# Nanobody changes against a DUF771 protein

The nanobody covered a mostly helical surface of a DUF771 domain-containing protein from Lactobacillaceae, where an isoleucine and two tryptophans lay among acidic side chains and neighbouring loops.

Target sequence: MSVLLEILKSATPAERQEAAKMLKPYLTVEEKPQKPLRFLSTKEFKARLPRQKNEAWIRDVLLEREPILKQWVYGLHGGKGVKVRFDPAAVDWVLEHRHEIDWRG

Starting nanobody: DVQLVESGGGLVQAGGSLRVSCAASGRRARYAPIGWFRQAPGKEREFVAAIRSPRGSTYYADSVKGRFTISRDSAKNTVYLQMNSLKPEDTAVYYCAADTGGGPYAKTSESDYNYWGQGTQVTVSS

A model of the two together, with the target as the first chain:
């Protein structure tokens, strides 16, 4: 760790750029929406479900039973102060597949 | 439970073009984010490109950016990788993979994908 930092401190801008390229495949790339839709809070998402379920059930049960929904859920497990946000496409998916979803619990 | 079948691989001259396809089937396959990876002989499998549903956001490895285009035909549950300006270094087995449980961010690690196709060989001759 410290040896790598010493190398980077003494590296030319070109060498730093090359090191960044080598590290890039090991980093998770965050996508920023180009034309953001209005994202939904968990409360707003809950209000659009075809069944009455609390927010904890949505996060802890629904997303584990239908993990494909996670592709539309931002900030899940993001820590203190990070709000969970839902792309409205998640609602569309739930409504389209509502008869296949296990709503128990 | 997603099944993936690649097709369209073959032999092509350097500078040429080739399109490979990934047909997805099975429960909820229509909406699964799809990534393409490739593995050259003696090398580790590496990320090439990915596409997400429904807005079709696309992501590319630096080595293919500007030359390859990933696209999706949702009606056919098929993802395409259009490969232009091919180089001998693009020679590899190309695999498609599905991410049915990841978050909303682009994934470039093969461990982030939980369903895989069998692969299709692309050979670029000089």

Numbering is sequential along each chain and follows no antibody scheme. At the start, the binder's CDR1 lay against target Ile68, Trp72 and Trp93, with salt bridges to Glu66 and Glu96. CDR2 reached target Trp72 and Asp87, while CDR3 ran past Ile68, Gln71 and Tyr74. All structures and outcomes were computed, not measured, and may be mistaken.

## 1. R28Y + A106R

Binder Arg28, in CDR1, formed a salt bridge with target Glu66 and rested against Ile68 and Trp93; Ala106, in CDR3, had no steady partner. Predicted affinity rose, and this candidate became the running best.

Tyr28 kept the packing and hydrogen-bonded to Glu66, Arg106 grazed target Glu31, and binder Tyr105 lost contact with target Tyr74. A less polar side chain may have suited the Ile68 patch, but neither change was isolated.

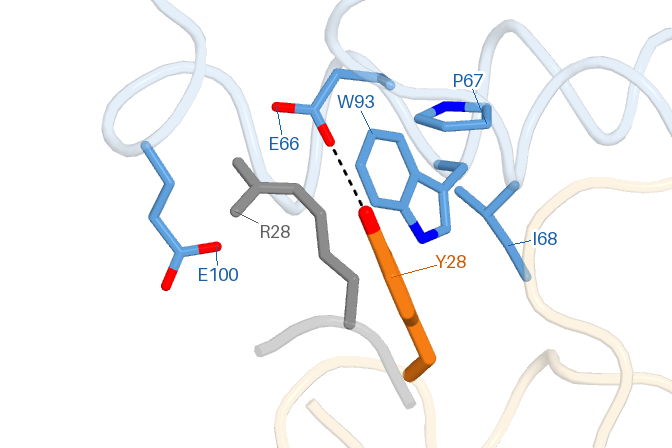
R28Y beside target Glu66, Ile68 and Trp93, with the old side chain gray, the new one orange and target residues blue. The close-ups each come from a single predicted structure, whose polar contacts are dashed; the text counts only contacts that most of the models share.

## 2. R27H

Arg27 of CDR1 paired with target Glu66 and Glu100. With histidine there, predicted affinity fell sharply, and no reliable pose emerged. Shorter and mostly uncharged, histidine probably could not bridge these carboxylates.

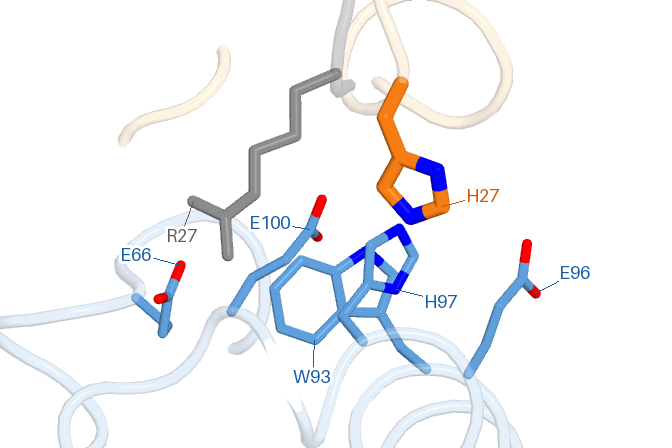
R27H laid onto the earlier pose, near target Glu66 and Glu100.

## 3. Y28L + A32V

In CDR1, Tyr28 contacted target Glu66, Ile68 and Trp93, while Ala32 just brushed Ile68. The pair was predicted to be strongly deleterious. The binder could not be placed with confidence; loss of the aromatic ring or crowding by the branched valine could have been responsible.

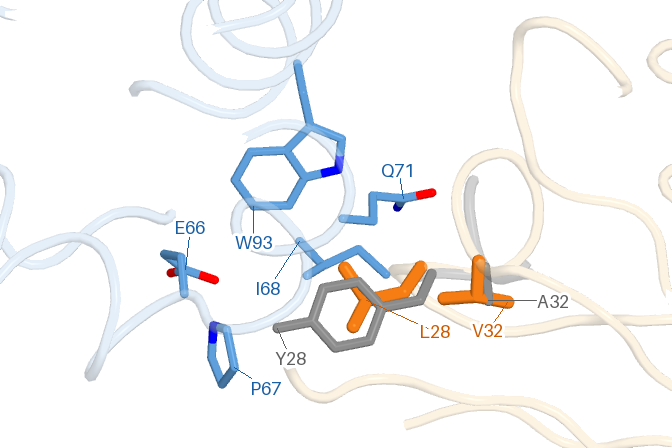
Y28L + A32V overlaid on the earlier pose, with target Glu66, Ile68, Gln71 and Trp93.

## 4. D112T

Asp112 of CDR3 made a salt bridge with target Lys24. The change was predicted to be harmful, and the pose became uncertain. Neutral threonine presumably could not replace the attraction between aspartate and lysine.

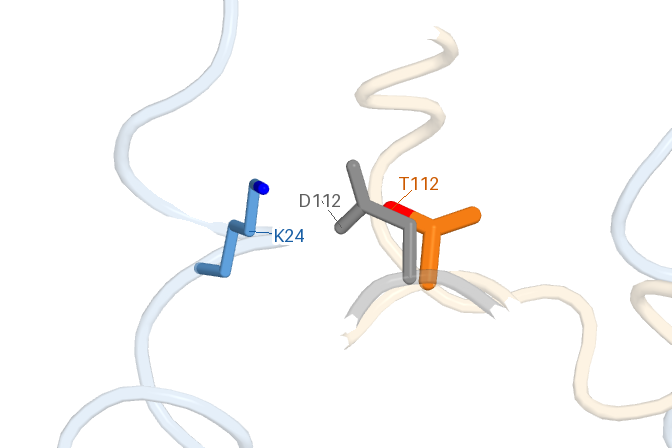
D112T on the earlier pose, beside target Lys24.

## 5. Y28R + Y59R

Binder Tyr28 lay against target Ile68 and Trp93 and hydrogen-bonded to Glu66, whereas Tyr59 of CDR2 had no lasting target contact. By the model, this candidate was much less likely to bind and had no dependable pose. Arg28 had been accommodated at the start, which cast some suspicion on Y59R, but the contacts did not explain so large a fall.

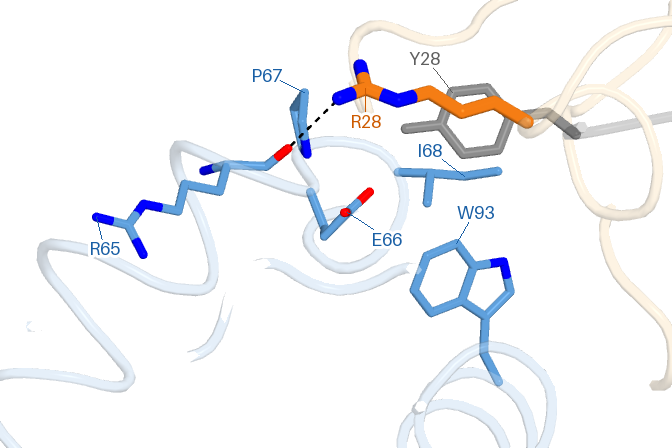
Y28R near target Glu66, Ile68 and Trp93.

## 6. Y28V + R52Q

Binder Tyr28 still met target Glu66, Ile68 and Trp93. Arg52 of CDR2 formed a salt bridge with target Glu31 and hydrogen bonds to Tyr74 and the Gln71 backbone. Together the changes were predicted to be beneficial, and both entered the running best.

Val28 packed against Ile68 alone, Gln52 had no steady partner, and binder Tyr31 stopped packing against target Glu96. These lost contacts did not explain the gain, and neither change could be credited separately.

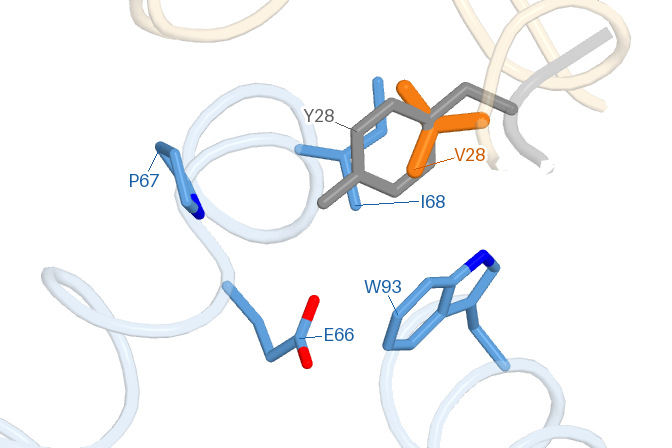
Y28V with target Glu66, Ile68 and Trp93.

## 7. R27A + P54S

Binder Arg27 bridged target Glu66 and Glu100, and Pro54 of CDR2 sat against target Trp72 and Ala89. Predicted affinity dropped steeply, leaving no trustworthy pose. Losing the charge may have sufficed, as candidate 2 suggested, though serine also removed proline's rigid, nonpolar ring.

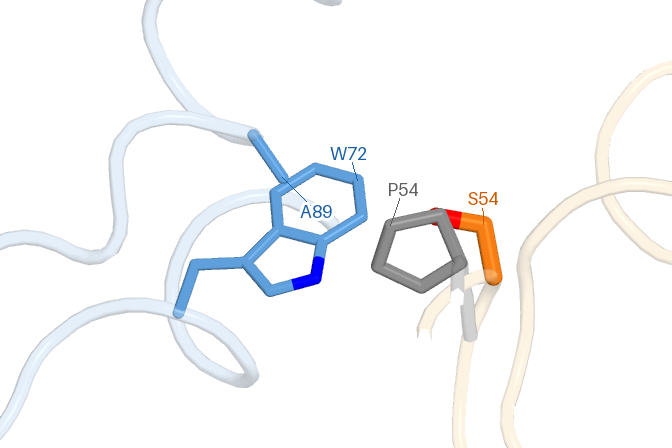
P54S superposed on the earlier pose, next to target Trp72 and Ala89.

## 8. G56E + G101K

Gly56 of CDR2 had no persistent target contact, and Gly101 of CDR3 lightly touched target Pro67 and Lys70. The combination was predicted to be very harmful, and its placement was unresolved. Either loop may have needed glycine's flexibility, or target Lys70 may have repelled the new lysine.

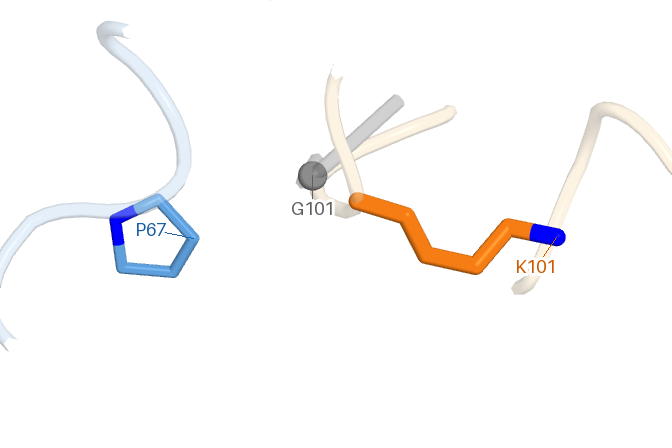
G101K laid onto the earlier pose, by target Pro67.

## 9. T100W + P104L

Within CDR3, Thr100 shared a backbone hydrogen bond with target Ile68, and Pro104 leaned on target Val73 and Tyr74. The model made this candidate far less likely to bind, with no convincing pose. Tryptophan may have been too bulky, or the loop may have depended on proline for its shape.

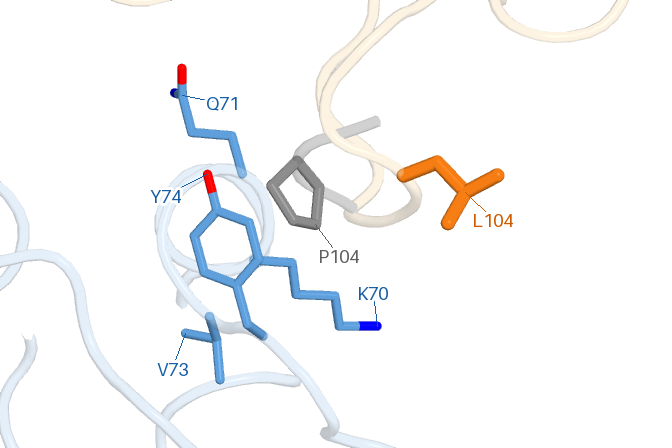
P104L on the earlier pose, with target Gln71, Val73 and Tyr74.

## 10. A32K

Binder Ala32 made only glancing contact with target Ile68. Lysine was predicted to be severely deleterious, and no clear pose was found. A long, charged side chain probably fitted poorly beside the isoleucine; a need for a small residue would also fit candidate 3.

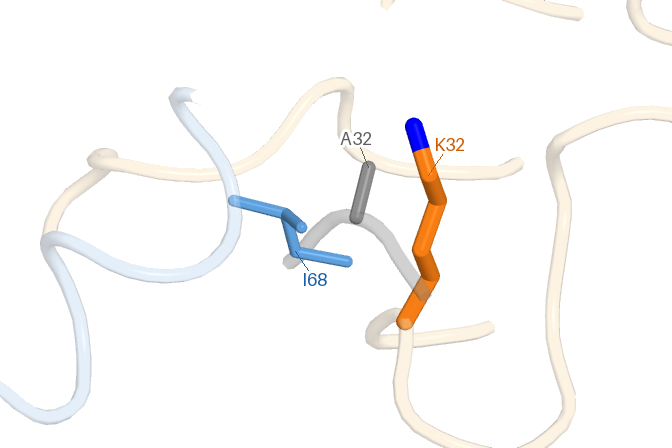
A32K beside target Ile68.

## 11. G102E + Y105A

In CDR3, Gly102 hydrogen-bonded to target Gln71, backbone to backbone, and Tyr105 skimmed target Gly75. A large fall in predicted affinity followed, without a reliable pose. Glutamate may have disturbed the close backbone approach, although removal of the tyrosine ring could also have mattered.

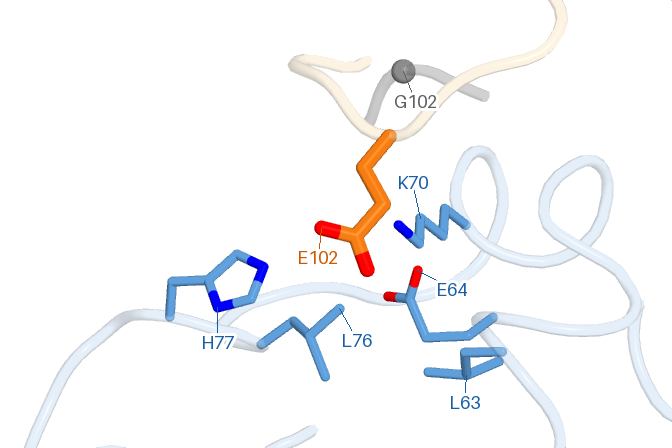
G102E overlaid on the earlier pose, among target Leu63, Glu64, Lys70, Leu76 and His77.

## 12. V28K + R55K

Binder Val28 touched target Ile68, while Arg55 of CDR2 lay on target Pro36 and paired with Asp87. The two lysines were predicted to be highly harmful, and the pose was left in doubt. Lys55 kept the charge but lacked arginine's broad hydrogen-bonding group, and Lys28 may have packed less well than valine.

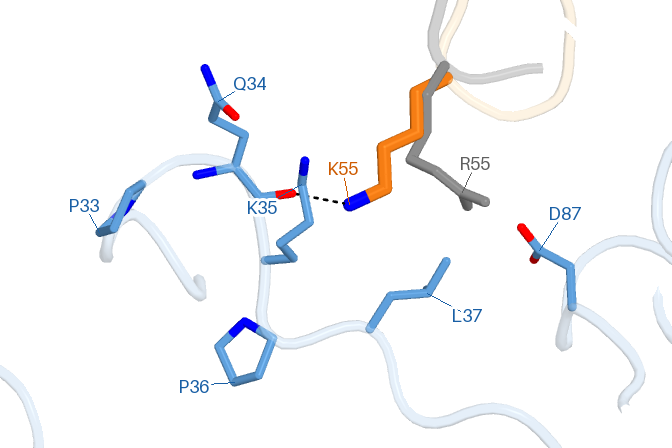
R55K near target Pro36, Leu37 and Asp87.

## 13. R55N + G102L

Binder Arg55 contacted target Pro36 and Asp87, and binder Gly102 bonded to the backbone of target Gln71. Binding became much less likely by the model, which settled on no pose. Asparagine could not form the salt bridge, and leucine may have distorted CDR3.

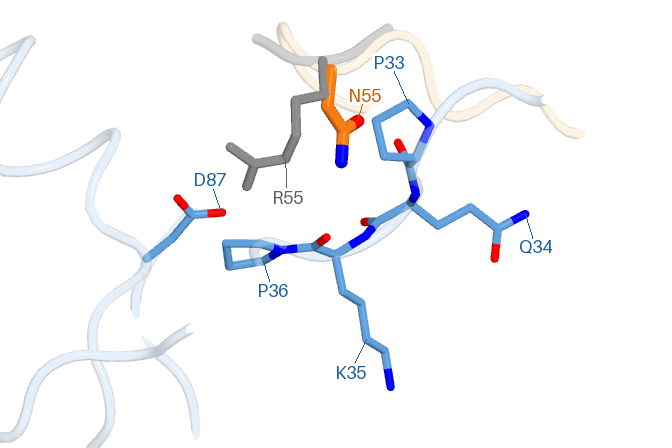
R55N on the earlier pose, with target Pro36 and Asp87.

## 14. T100V

Binder Thr100 met target Ile68 through a backbone hydrogen bond. Valine was predicted to be helpful and was carried into the running best.

Packing of Val100 against Ile68 took the place of that bond. Elsewhere, binder Arg55 gained contact with target Leu37, and binder Arg106 formed a salt bridge with target Glu31. Exchanging a hydroxyl for a methyl group likely suited the nonpolar isoleucine while adding little bulk.

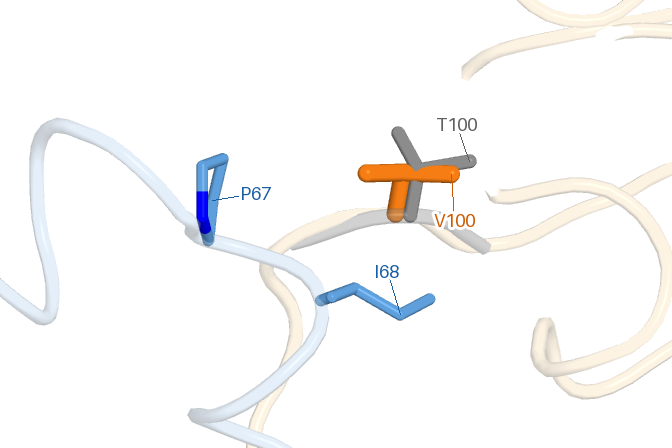
T100V by target Pro67 and Ile68, with the old binder laid onto the new pose.

## 15. A32D + R55E

Binder Ala32 grazed target Ile68, and binder Arg55 engaged target Leu37 and Asp87. Predicted affinity fell a long way, and no credible pose remained. Glu55 would be expected to repel Asp87, while Asp32 would put a charge beside a hydrophobic residue; either could explain the result.

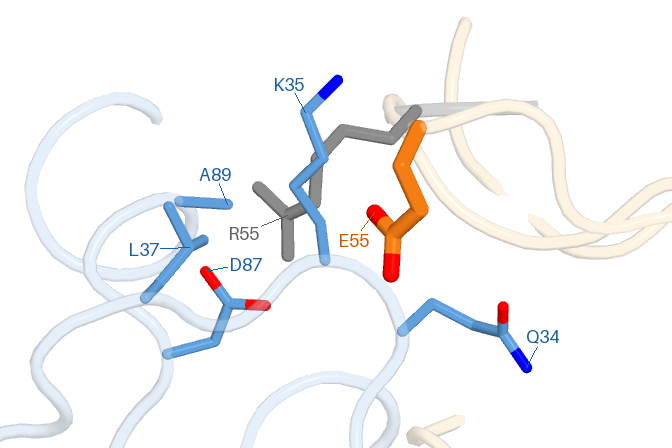
R55E superposed on the earlier pose, near target Leu37 and Asp87.

## 16. G102L + R106T

Binder Gly102 held its backbone bond to target Gln71, and binder Arg106 lay along target Glu31 in a salt bridge. These changes were predicted to be strongly deleterious.

The pose shifted, neither new residue kept a steady contact, and binder Val100 left target Ile68. New contacts from binder Tyr31 to target His97 and binder Tyr105 to target Tyr74 apparently did not compensate for the loosened CDR3.

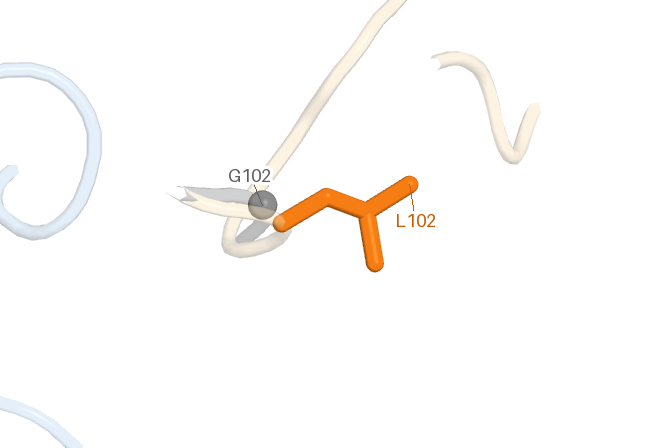
G102L, with no target residue close enough to draw.

## 17. V100E + Y105H

Binder Val100 rested on target Ile68, and binder Tyr105 on target Thr28. This candidate was far less likely to bind, by the model, and could not be positioned reliably. A carboxylate probably suited Ile68 poorly, though the smaller, more polar ring at binder position 105 may have contributed.

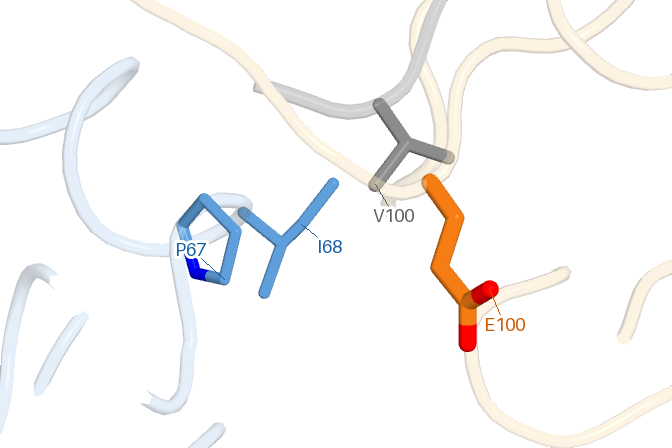
V100E beside target Pro67 and Ile68.

## The final design and what the predictions favor

Candidate 14 was the best overall, carrying R28V + R52Q + T100V + A106R. Its predicted affinity was far above that of the start, and its interface was modelled with moderate confidence.

Final nanobody: DVQLVESGGGLVQAGGSLRVSCAASGRVARYAPIGWFRQAPGKEREFVAAIQSPRGSTYYADSVKGRFTISRDSAKNTVYLQMNSLKPEDTAVYYCAADVGGGPYRKTSESDYNYWGQGTQVTVSS

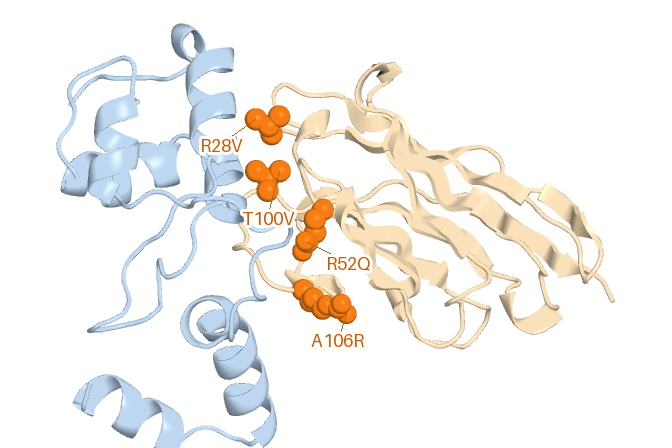
The final complex, with the target pale blue, the binder pale orange and side chains that differ from the start as orange spheres.

The predictions favor compact, nonpolar side chains around target Ile68: valine at binder position 100 and alanine at 32, each supported by a single change. Valine also fitted at 28, although its own effect was never isolated. Binder Tyr31, never varied, covered target Ile68, Trp93 and His97, while binder Pro54 and Pro104 met target Trp72 and Tyr74, respectively.

Around this patch, the predictions favor complementary charges. Single changes supported binder Arg27 opposite target Glu66 and Glu100, and binder Asp112 opposite target Lys24. Support for binder Arg55 at target Asp87, binder Arg106 at target Glu31 and binder Gly102 against the target's Gln71 backbone came only from paired changes.

By the model, a binder should avoid removing or reversing those charges, placing charged residues at positions 32 or 100, and adding bulk at the CDR3 glycines 101 and 102.